The target is cytidine deaminase from the Parcubacteria group.

Target sequence: MKTVKGKQIRPSWEEMGMEMAELMAKRSVCLHYQVGASFWRGNKPLVSGYNGPPRRIVHCSEVGCAKETGDNGGKCRGAHAEMNAIVNAALHGISIGGATVYCSYRPCLECSKHLINAEVVRFVYKYDYDKELEATEMLKAAGIELLKYSDFLKALGKGVIK

Starting minibinder: SNLSPFEQFLKMIKELVEAKGMDEFNAVLAEMTKLLDGMPEDEDRDNMKQQLMIIKRTLGLIQ

In silico complex, binder last:
């Protein structure tokens, strides 16, 4: 495991949290955005998810995006990564209160409502796609920290966040 | 290569996520089980085992 000389290359648990979110995103069948989420309490992983159609529903990678083809009434078939993770927690009886969420992208307003009611405490995202100011405002009003990953790592290095 | 256990775990997690069929999935899973069984029974090993369980659940390959 560790070398005698102490030169171990070891990612922090926070780095592992984001790595897991990005790995989950690779399973997404969405043609536009591949999103992954990983829920952790401290250094303990809880649940993960990625965006895509529900189980047993046709994959967008096979038939095209419904918003472009007109299938499904022209509406996206996909559930969001964050919500799929929350549903996995419910399915497997996993408590997610107090969690830090690592996600490849910022949460939308709808997911923000569910994250608040799940009592998560922090959301860390890596990429900006679209800024929903209402989601940011709602999370802030609920006392949930929303941090870009680079800022999160800096804050951890300075001891500001625990 | 001579990757640390954490680097080796991350590499095998990537291989597991990218597996294209059950034969490849099971082969990677067997290697991961061997890695974890060879580690000291500590919080790190418990954490990695939990991460593997969560990945299996998330991928839906067991359900």
């Amino acid at each position: 495991m560790k070398t005698v000389k102490g030169k171990q290359i070891r990612p922090s648990w926070e780095e592992m949290g984001m790595e897991m979110a990005e790995l989950m995103a690779k399973r997404s069948v969405c043609l536009h955005y591949q999103v992954g989420a990983s829920f952790w309490r401290g250094n303990k992983p809880l649940v993960s998810g990625y965006n895509g159609p529900p189980r047993r529903i046709v994959h967008c990678s096979e038939v095209g995006c419904a918003k472009e083809t007109g299938d499904n009434g022209g509406k996206c078939r996909g559930a969001h990564a964050e919500m799929n993770a929350i549903v996995n927690a419910a399915l497997h009886g996993i408590s997610i209160g107090g969690a830090t969420v690592y996600c490849s992208y910022r949460p939308c307003l709808e997911c923000s409502k569910h994250l608040i009611n799940a009592e998560v405490v922090r959301f860390v995202y890596k990429y900006d796609y679209d800024k929903e100011l209402e989601a940011t405002e709602m999370l802030k009003a609920a006392g949930i920290e929303l941090l870009k990953y680079s800022d999160f790592l800096k804050a951890l290095g300075k001891g500001v966040i625990k | 290569s001579n990757l640390s256990p954490f680097e080796q775990f991350l590499k095998m997690i990537k291989e597991l996520v990218e597996a294209k069929g059950m034969d490849e999935f099971n082969a990677v899973l067997a290697e991961m089980t061997k890695l974890l069984d060879g580690m000291p029974e500590d919080e790190d090993r418990d954490n990695m085992k939990q991460q593997l369980m969560i990945i299996k659940r998330t991928l839906g390959l067991i359900q």

All structures and binding effects here are model predictions, and experiments might show something different.

## Step 1: Position 55

Problem: What happens if the binder's third helix takes the swap I55→Y?

Solution: Predicted affinity falls sharply, and the starting design remains the parent sequence. I55 nestles against the target's M20 and M24, whereas the tyrosine variant cannot be placed on the target reliably. A large ring with a polar tip may fit poorly between those methionines, though there is no dependable structure to check.

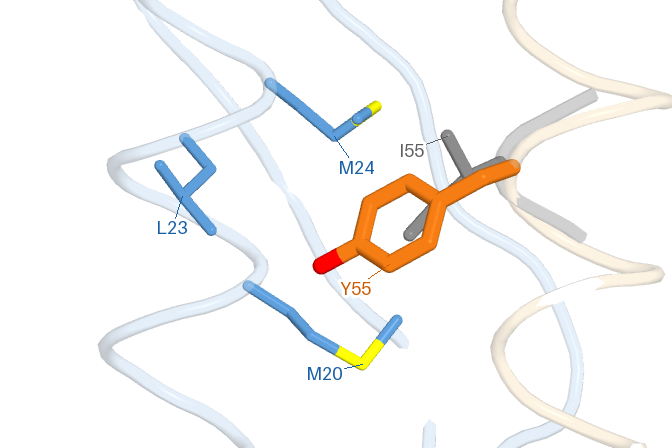
I55→Y, with the old side chain in gray, the new one in orange, and target residues M20, L23 and M24 in blue. Dashes in these pictures mark polar contacts in a single prediction; a bond that most other predictions lack is treated as absent in the text.

## Step 2: Position 63

Problem: Does shortening the binder's last residue, Q63→N, matter?

Solution: Predicted affinity hardly moves, so the parent sequence stays. Q63 only grazes the target's R55, L91 and H92, and asparagine finds no lasting partner. Binder K14 also leaves target L23, and binder E18 loses its salt bridge to target K26, at no evident cost.

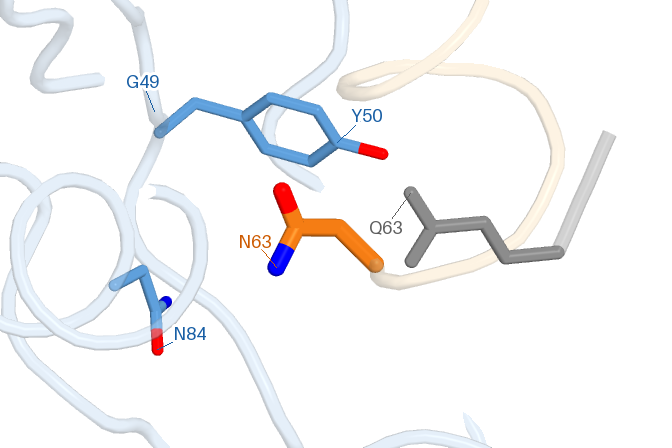
Q63→N near target G49, Y50 and N84, with the old binder overlaid on the new pose.

## Step 3: Position 18

Problem: In the first helix, E18→F trades a charge for a ring. What follows?

Solution: The two designs are about level by the score, and E18 is retained. Its salt bridge to target K26 gives way to a phenylalanine lying against the same lysine. Either the new packing compensates, or neither interaction contributes much.

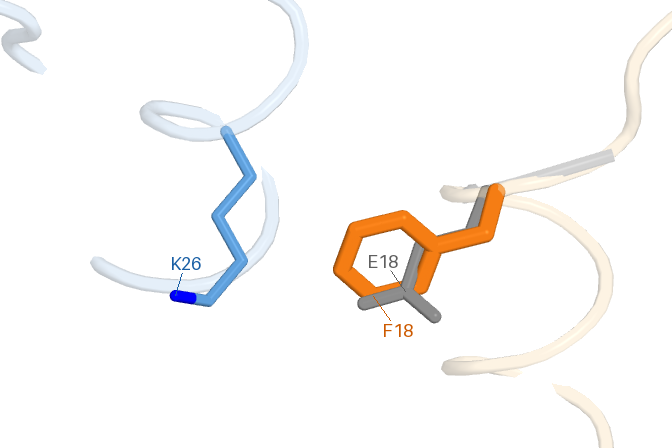
E18→F beside the target's K26.

## Step 4: Position 51

Problem: How does Q51→M, in the middle of the third helix, fare?

Solution: It gives a far better predicted binder, which becomes the parent sequence. Glutamine touches the target's W40 and P45; methionine keeps both and also reaches M16 and M20. A flexible, nonpolar chain probably suits this greasy pocket better than an amide that needs hydrogen-bond partners. The whole binder also shifts, bringing its F6, E7 and L10 against target S12, P11 and E15 respectively, so the benefit may extend beyond the pocket.

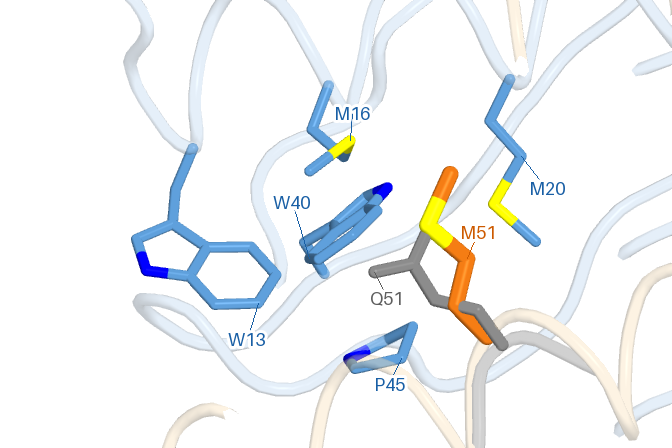
Q51→M among target residues W13, M16, M20, W40 and P45.

## Step 5: Position 7

Problem: What does trimming a side chain early in the first helix, E7→A, do?

Solution: Predicted affinity falls, and the swap is dropped. E7 rests against target P11, which alanine scarcely reaches. Losing that contact may explain the decline, although other things move too, with binder F6 exchanging target S12 for R10.

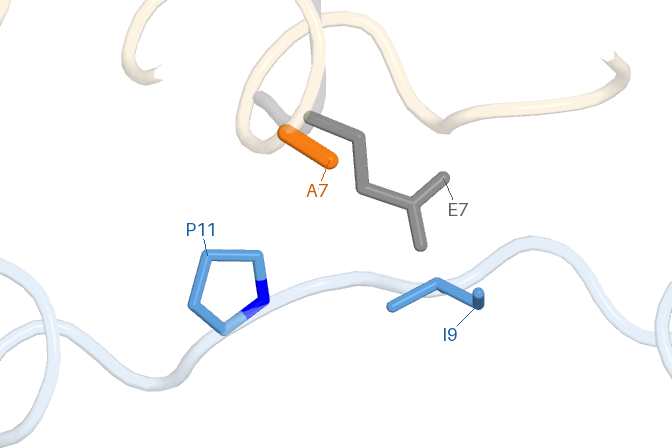
E7→A near target I9 and P11, with the old binder superimposed on the new pose.

## Step 6: Position 55

Problem: With M51 in the binder, what comes of I55→W one helical turn away?

Solution: The variant is far inferior by the score, so isoleucine stays. I55 now touches the target's M20, L23 and M24, while tryptophan keeps only M24. Taken with the tyrosine result, this suggests a site shaped for a compact aliphatic group, where a larger ring cannot settle.

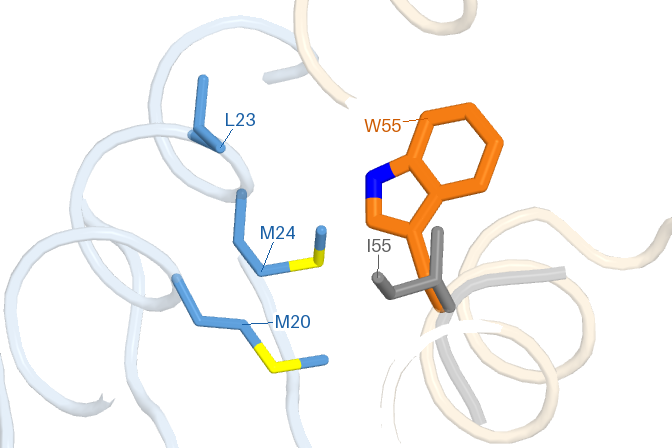
I55→W with target residues M20, L23 and M24.

## Step 7: Position 59

Problem: How about a ring near the end of the third helix, L59→F?

Solution: Predicted affinity is about the same, and leucine is kept. L59 meets target M24, R27 and Y50, whereas phenylalanine meets L23 and R27. The backbones of binder V17 and A19 gain hydrogen bonds to target K26, but binder I55 parts from target M20 and M24. These gains and losses may roughly cancel.

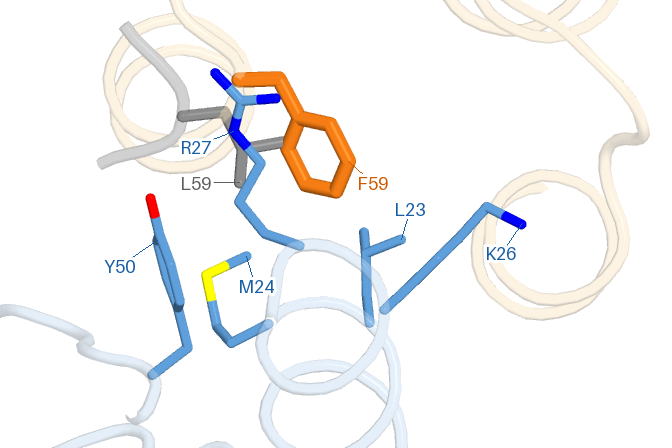
L59→F amid target L23, M24, K26, R27 and Y50.

## Step 8: Position 47

Problem: N47→A replaces an amide in the third helix with a helix-friendly methyl group. What is the effect?

Solution: This is a much poorer predicted binder and is set aside. N47 touches the target's W13, N43 and P45 and hydrogen-bonds to the backbone of N43. Alanine retains only the W13 contact. The amide probably pins the helix to that target loop, a job a methyl group cannot do.

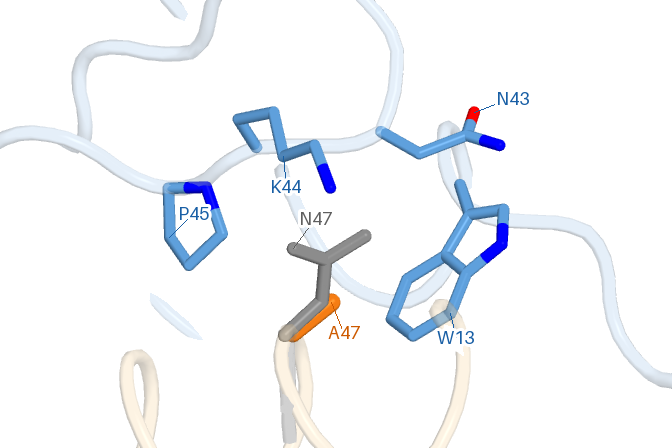
N47→A beside target W13, N43, K44 and P45.

## Step 9: Position 50

Problem: What if another glutamine in the third helix turns hydrophobic, through Q50→I?

Solution: The variant is inferior by the score, and Q50 remains. Both side chains lie against target P45, so the local contacts do not explain the difference. Elsewhere, binder E7 loses touch with target P11, which might contribute.

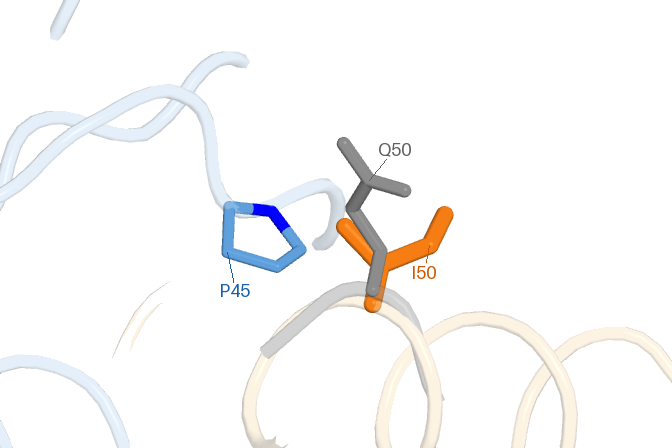
Q50→I next to the target's P45.

## Step 10: Position 16

Problem: Where does enlarging a first-helix leucine, L16→W, lead?

Solution: Predicted affinity falls steeply, leaving the parent sequence as it is. L16 leans on target L23, but tryptophan makes no consistent contact with the target. The bulky ring may be unable to occupy leucine's place, or it may disturb the binder's own helical packing.

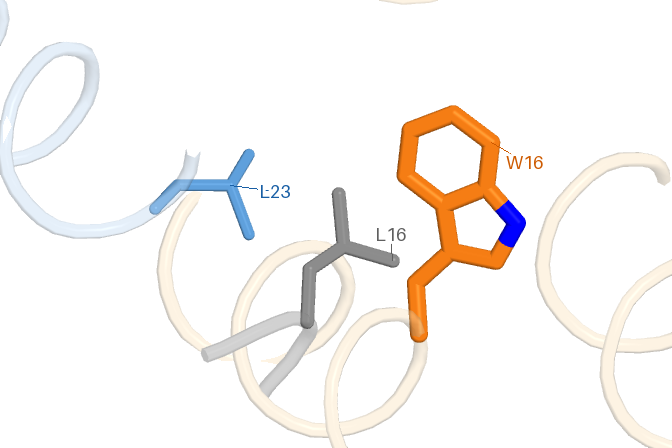
L16→W with the target's L23.

## Step 11: Position 51

Problem: How does M51→W compare with the methionine adopted earlier?

Solution: Tryptophan makes a far poorer predicted binder, so M51 stays. The ring still touches target M16, M20 and W40, adds L23 and hydrogen-bonds to the backbone of M16. However, both it and binder N47 lose target P45. The pocket seems to prefer a slim, adaptable hydrophobic chain, and a new hydrogen bond is no guarantee of a better fit.

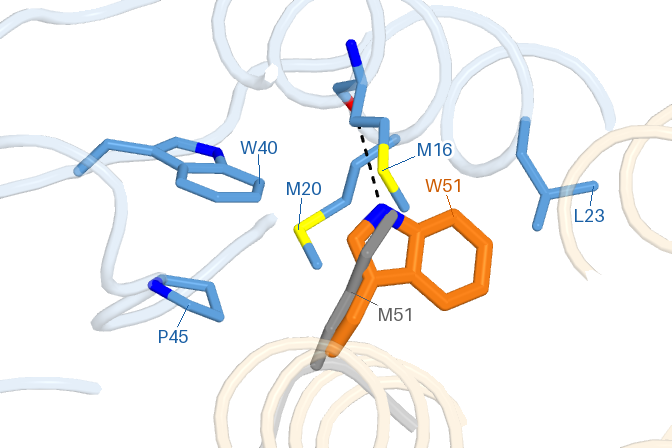
M51→W among target M16, M20, L23, W40 and P45.

## Step 12: Position 54

Problem: What results from putting a small hydroxyl side chain in the third helix, I54→S?

Solution: The design is greatly inferior by the score and is discarded. I54 spans the target's M20 and its strand residues P45, L46 and V47. Serine gives these up for hydrogen bonds to target S48, including its backbone. Such bonds must compete with water, and they probably cannot repay the lost hydrophobic burial.

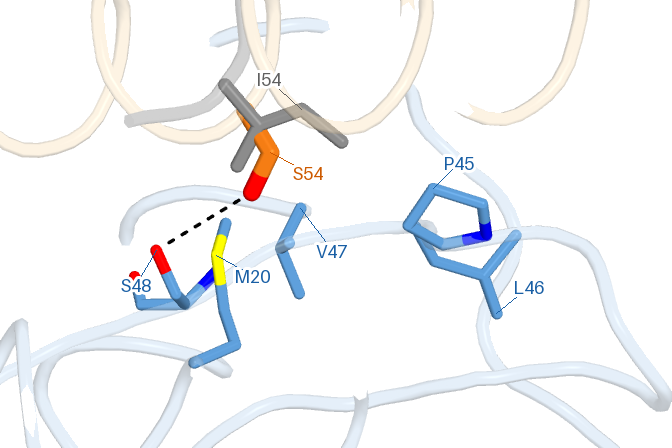
I54→S with target M20, P45, L46, V47 and S48.

## Step 13: Position 57

Problem: Farther along that helix, what does the shorter, neutral side chain of R57→N bring?

Solution: Predicted affinity falls a long way, and arginine is retained. Both residues touch target H92, so the contact alone does not account for the drop. Arginine's long chain and flat charged tip may cover the histidine better. Contacts also change at a distance, with binder E7 and L10 leaving target P11 and E15.

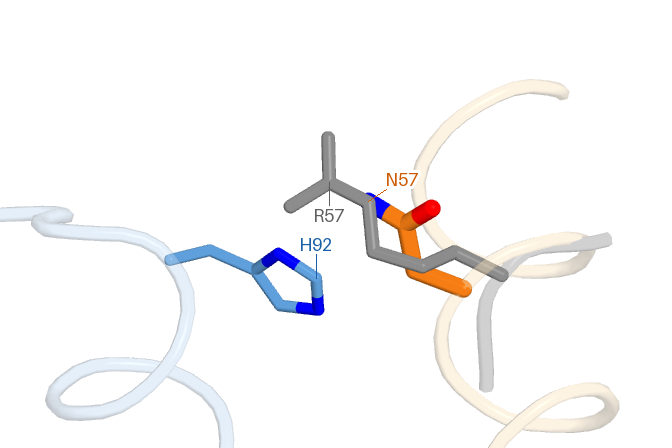
R57→N beside the target's H92.

## Step 14: Position 44

Problem: Near the start of the third helix, how does D44→F turn out?

Solution: It yields a poorer predicted binder and is not kept. Aspartate and phenylalanine each touch target W13, so the ring gains no new partner. Meanwhile binder F6 loses target S12, W13 and M16 and moves to R10. The added bulk may be dislodging F6 from its place.

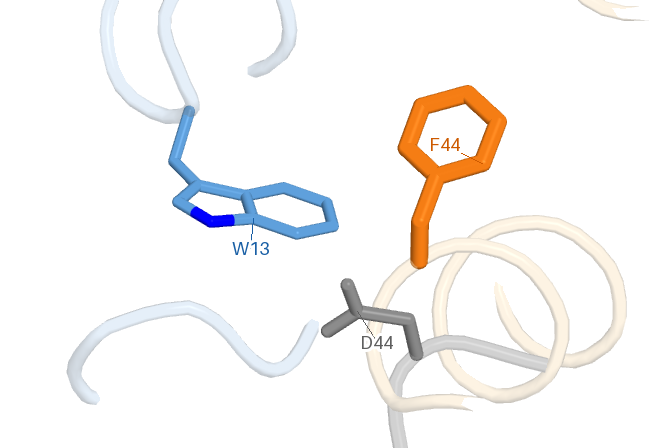
D44→F next to the target's W13.

## Step 15: Position 17

Problem: What happens when V17→K puts a long, charged side chain in the first helix?

Solution: Predicted affinity rises, and this design, carrying Q51→M/V17→K, becomes the parent sequence. Valine touches only target L23. Lysine keeps that contact, extends to E22 and K26, and forms salt bridges with E19 and E22. The wider reach along the target helix may be what helps, though this step alone cannot separate reach from charge.

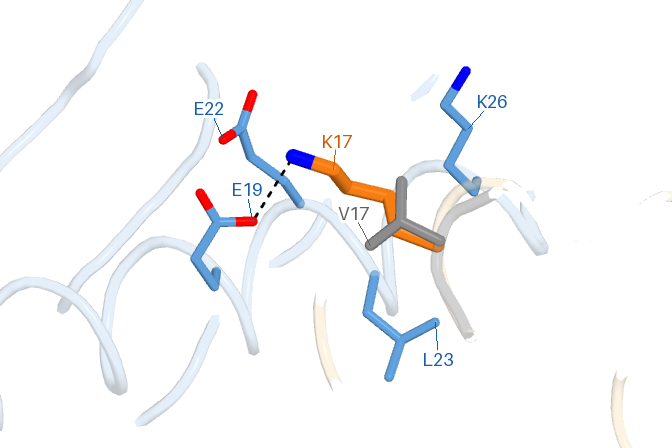
V17→K among target E19, E22, L23 and K26.

## Step 16: Position 59

Problem: In this new parent sequence, what does L59→Y do?

Solution: It is a comparable predicted binder, so leucine stays. Tyrosine gives up target M24 and Y50, lies against L23 and R27, and hydrogen-bonds to the backbone of L23, while its own backbone bonds to R27. As with phenylalanine, the ring appears to find an alternative arrangement of similar worth.

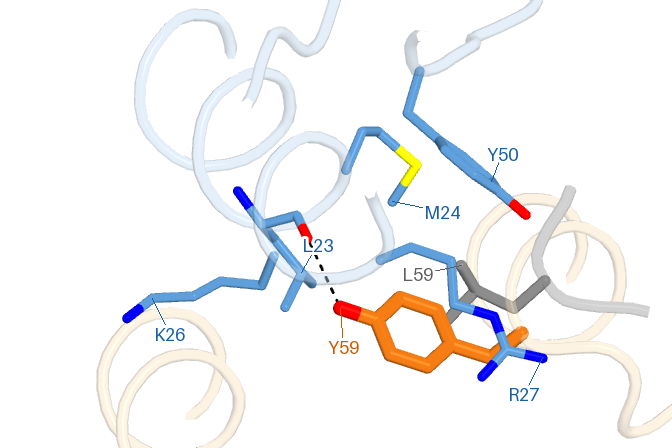
L59→Y with target L23, M24, K26, R27 and Y50.

## Step 17: Position 44

Problem: D44→N removes a charge while preserving size. Does that matter?

Solution: Predicted affinity is essentially unchanged, and the swap is not adopted. Asparagine rests against target W13 just as aspartate does. Set beside the phenylalanine result, this suggests that being small and polar matters more here than being negative.

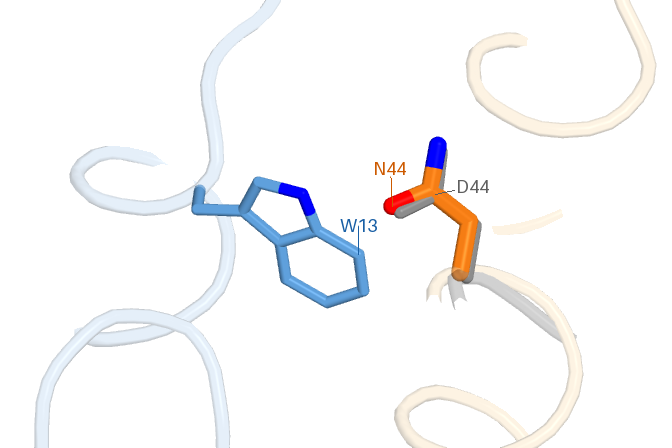
D44→N beside the target's W13.

## Step 18: Position 17

Problem: What follows if the binder's new lysine turns nonpolar, K17→I?

Solution: The designs are roughly equal by the score, and K17 is kept. Isoleucine loses the salt bridges to target E19 and E22 but still touches E22, L23 and K26. The earlier gain over valine therefore probably owes more to this broader contact than to charge pairing.

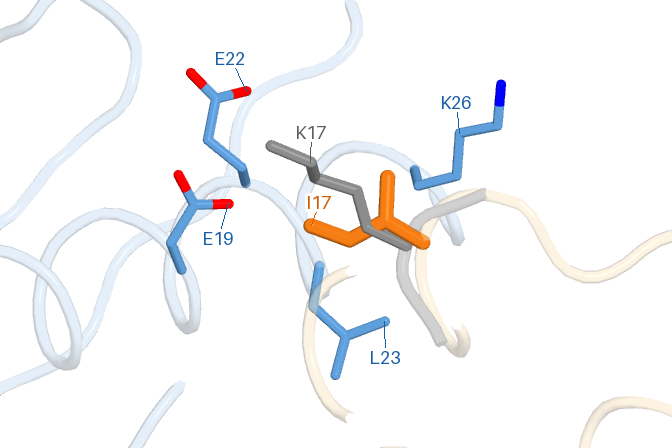
K17→I with target E19, E22, L23 and K26.

## Step 19: Position 59

Problem: How does a positive charge near the end of the third helix, L59→K, fare?

Solution: Predicted affinity falls, and the parent sequence stands. Leucine's packing against target M24, R27 and Y50 disappears, leaving a hydrogen bond from the lysine's backbone to Y50. Since leucine and both rings do about equally well, the site seems to need nonpolar bulk. A positive charge may also be unwelcome near target R27.

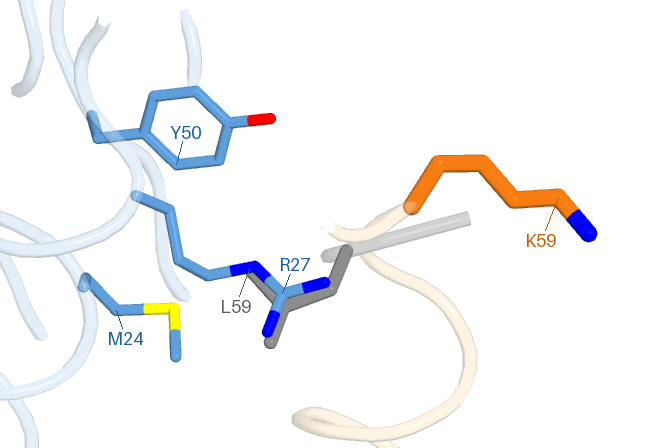
L59→K near target M24, R27 and Y50.

## What this target wants from a binder

The best design carries Q51→M/V17→K and is a far better predicted binder than the start, with a confidently modelled interface.

Final sequence: SNLSPFEQFLKMIKELKEAKGMDEFNAVLAEMTKLLDGMPEDEDRDNMKQMLMIIKRTLGLIQ

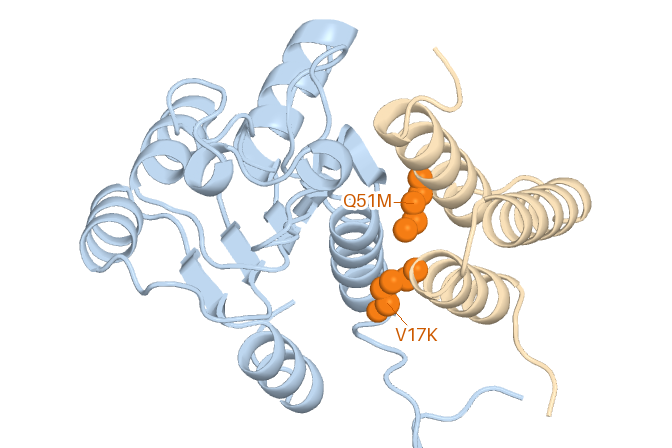
The final complex, with the target in pale blue, the binder in pale orange, and the side chains from Q51→M/V17→K as orange spheres.

The predictions favor a third helix that presents nonaromatic hydrophobic side chains at its center. Flexible M51 fits among the target's M16, M20, W40 and P45, I54 covers the neighboring strand, and compact I55 meets target M20, L23 and M24. Binder position 59 is more permissive, accepting leucine, phenylalanine or tyrosine. Around this core, the favored binder residues are polar: a small one at 44, asparagine at 47 for its bond to the target backbone, glutamine at 50 and arginine at 57.

On the first helix, the predictions favor E7 against target P11, L16 against target L23, and a side chain at 17, lysine or isoleucine, that reaches target E22 and K26. They disfavor large rings at binder positions 16, 44, 51 and 55, the shorter side chains tried at 7, 47, 54 and 57, isoleucine at 50 and lysine at 59.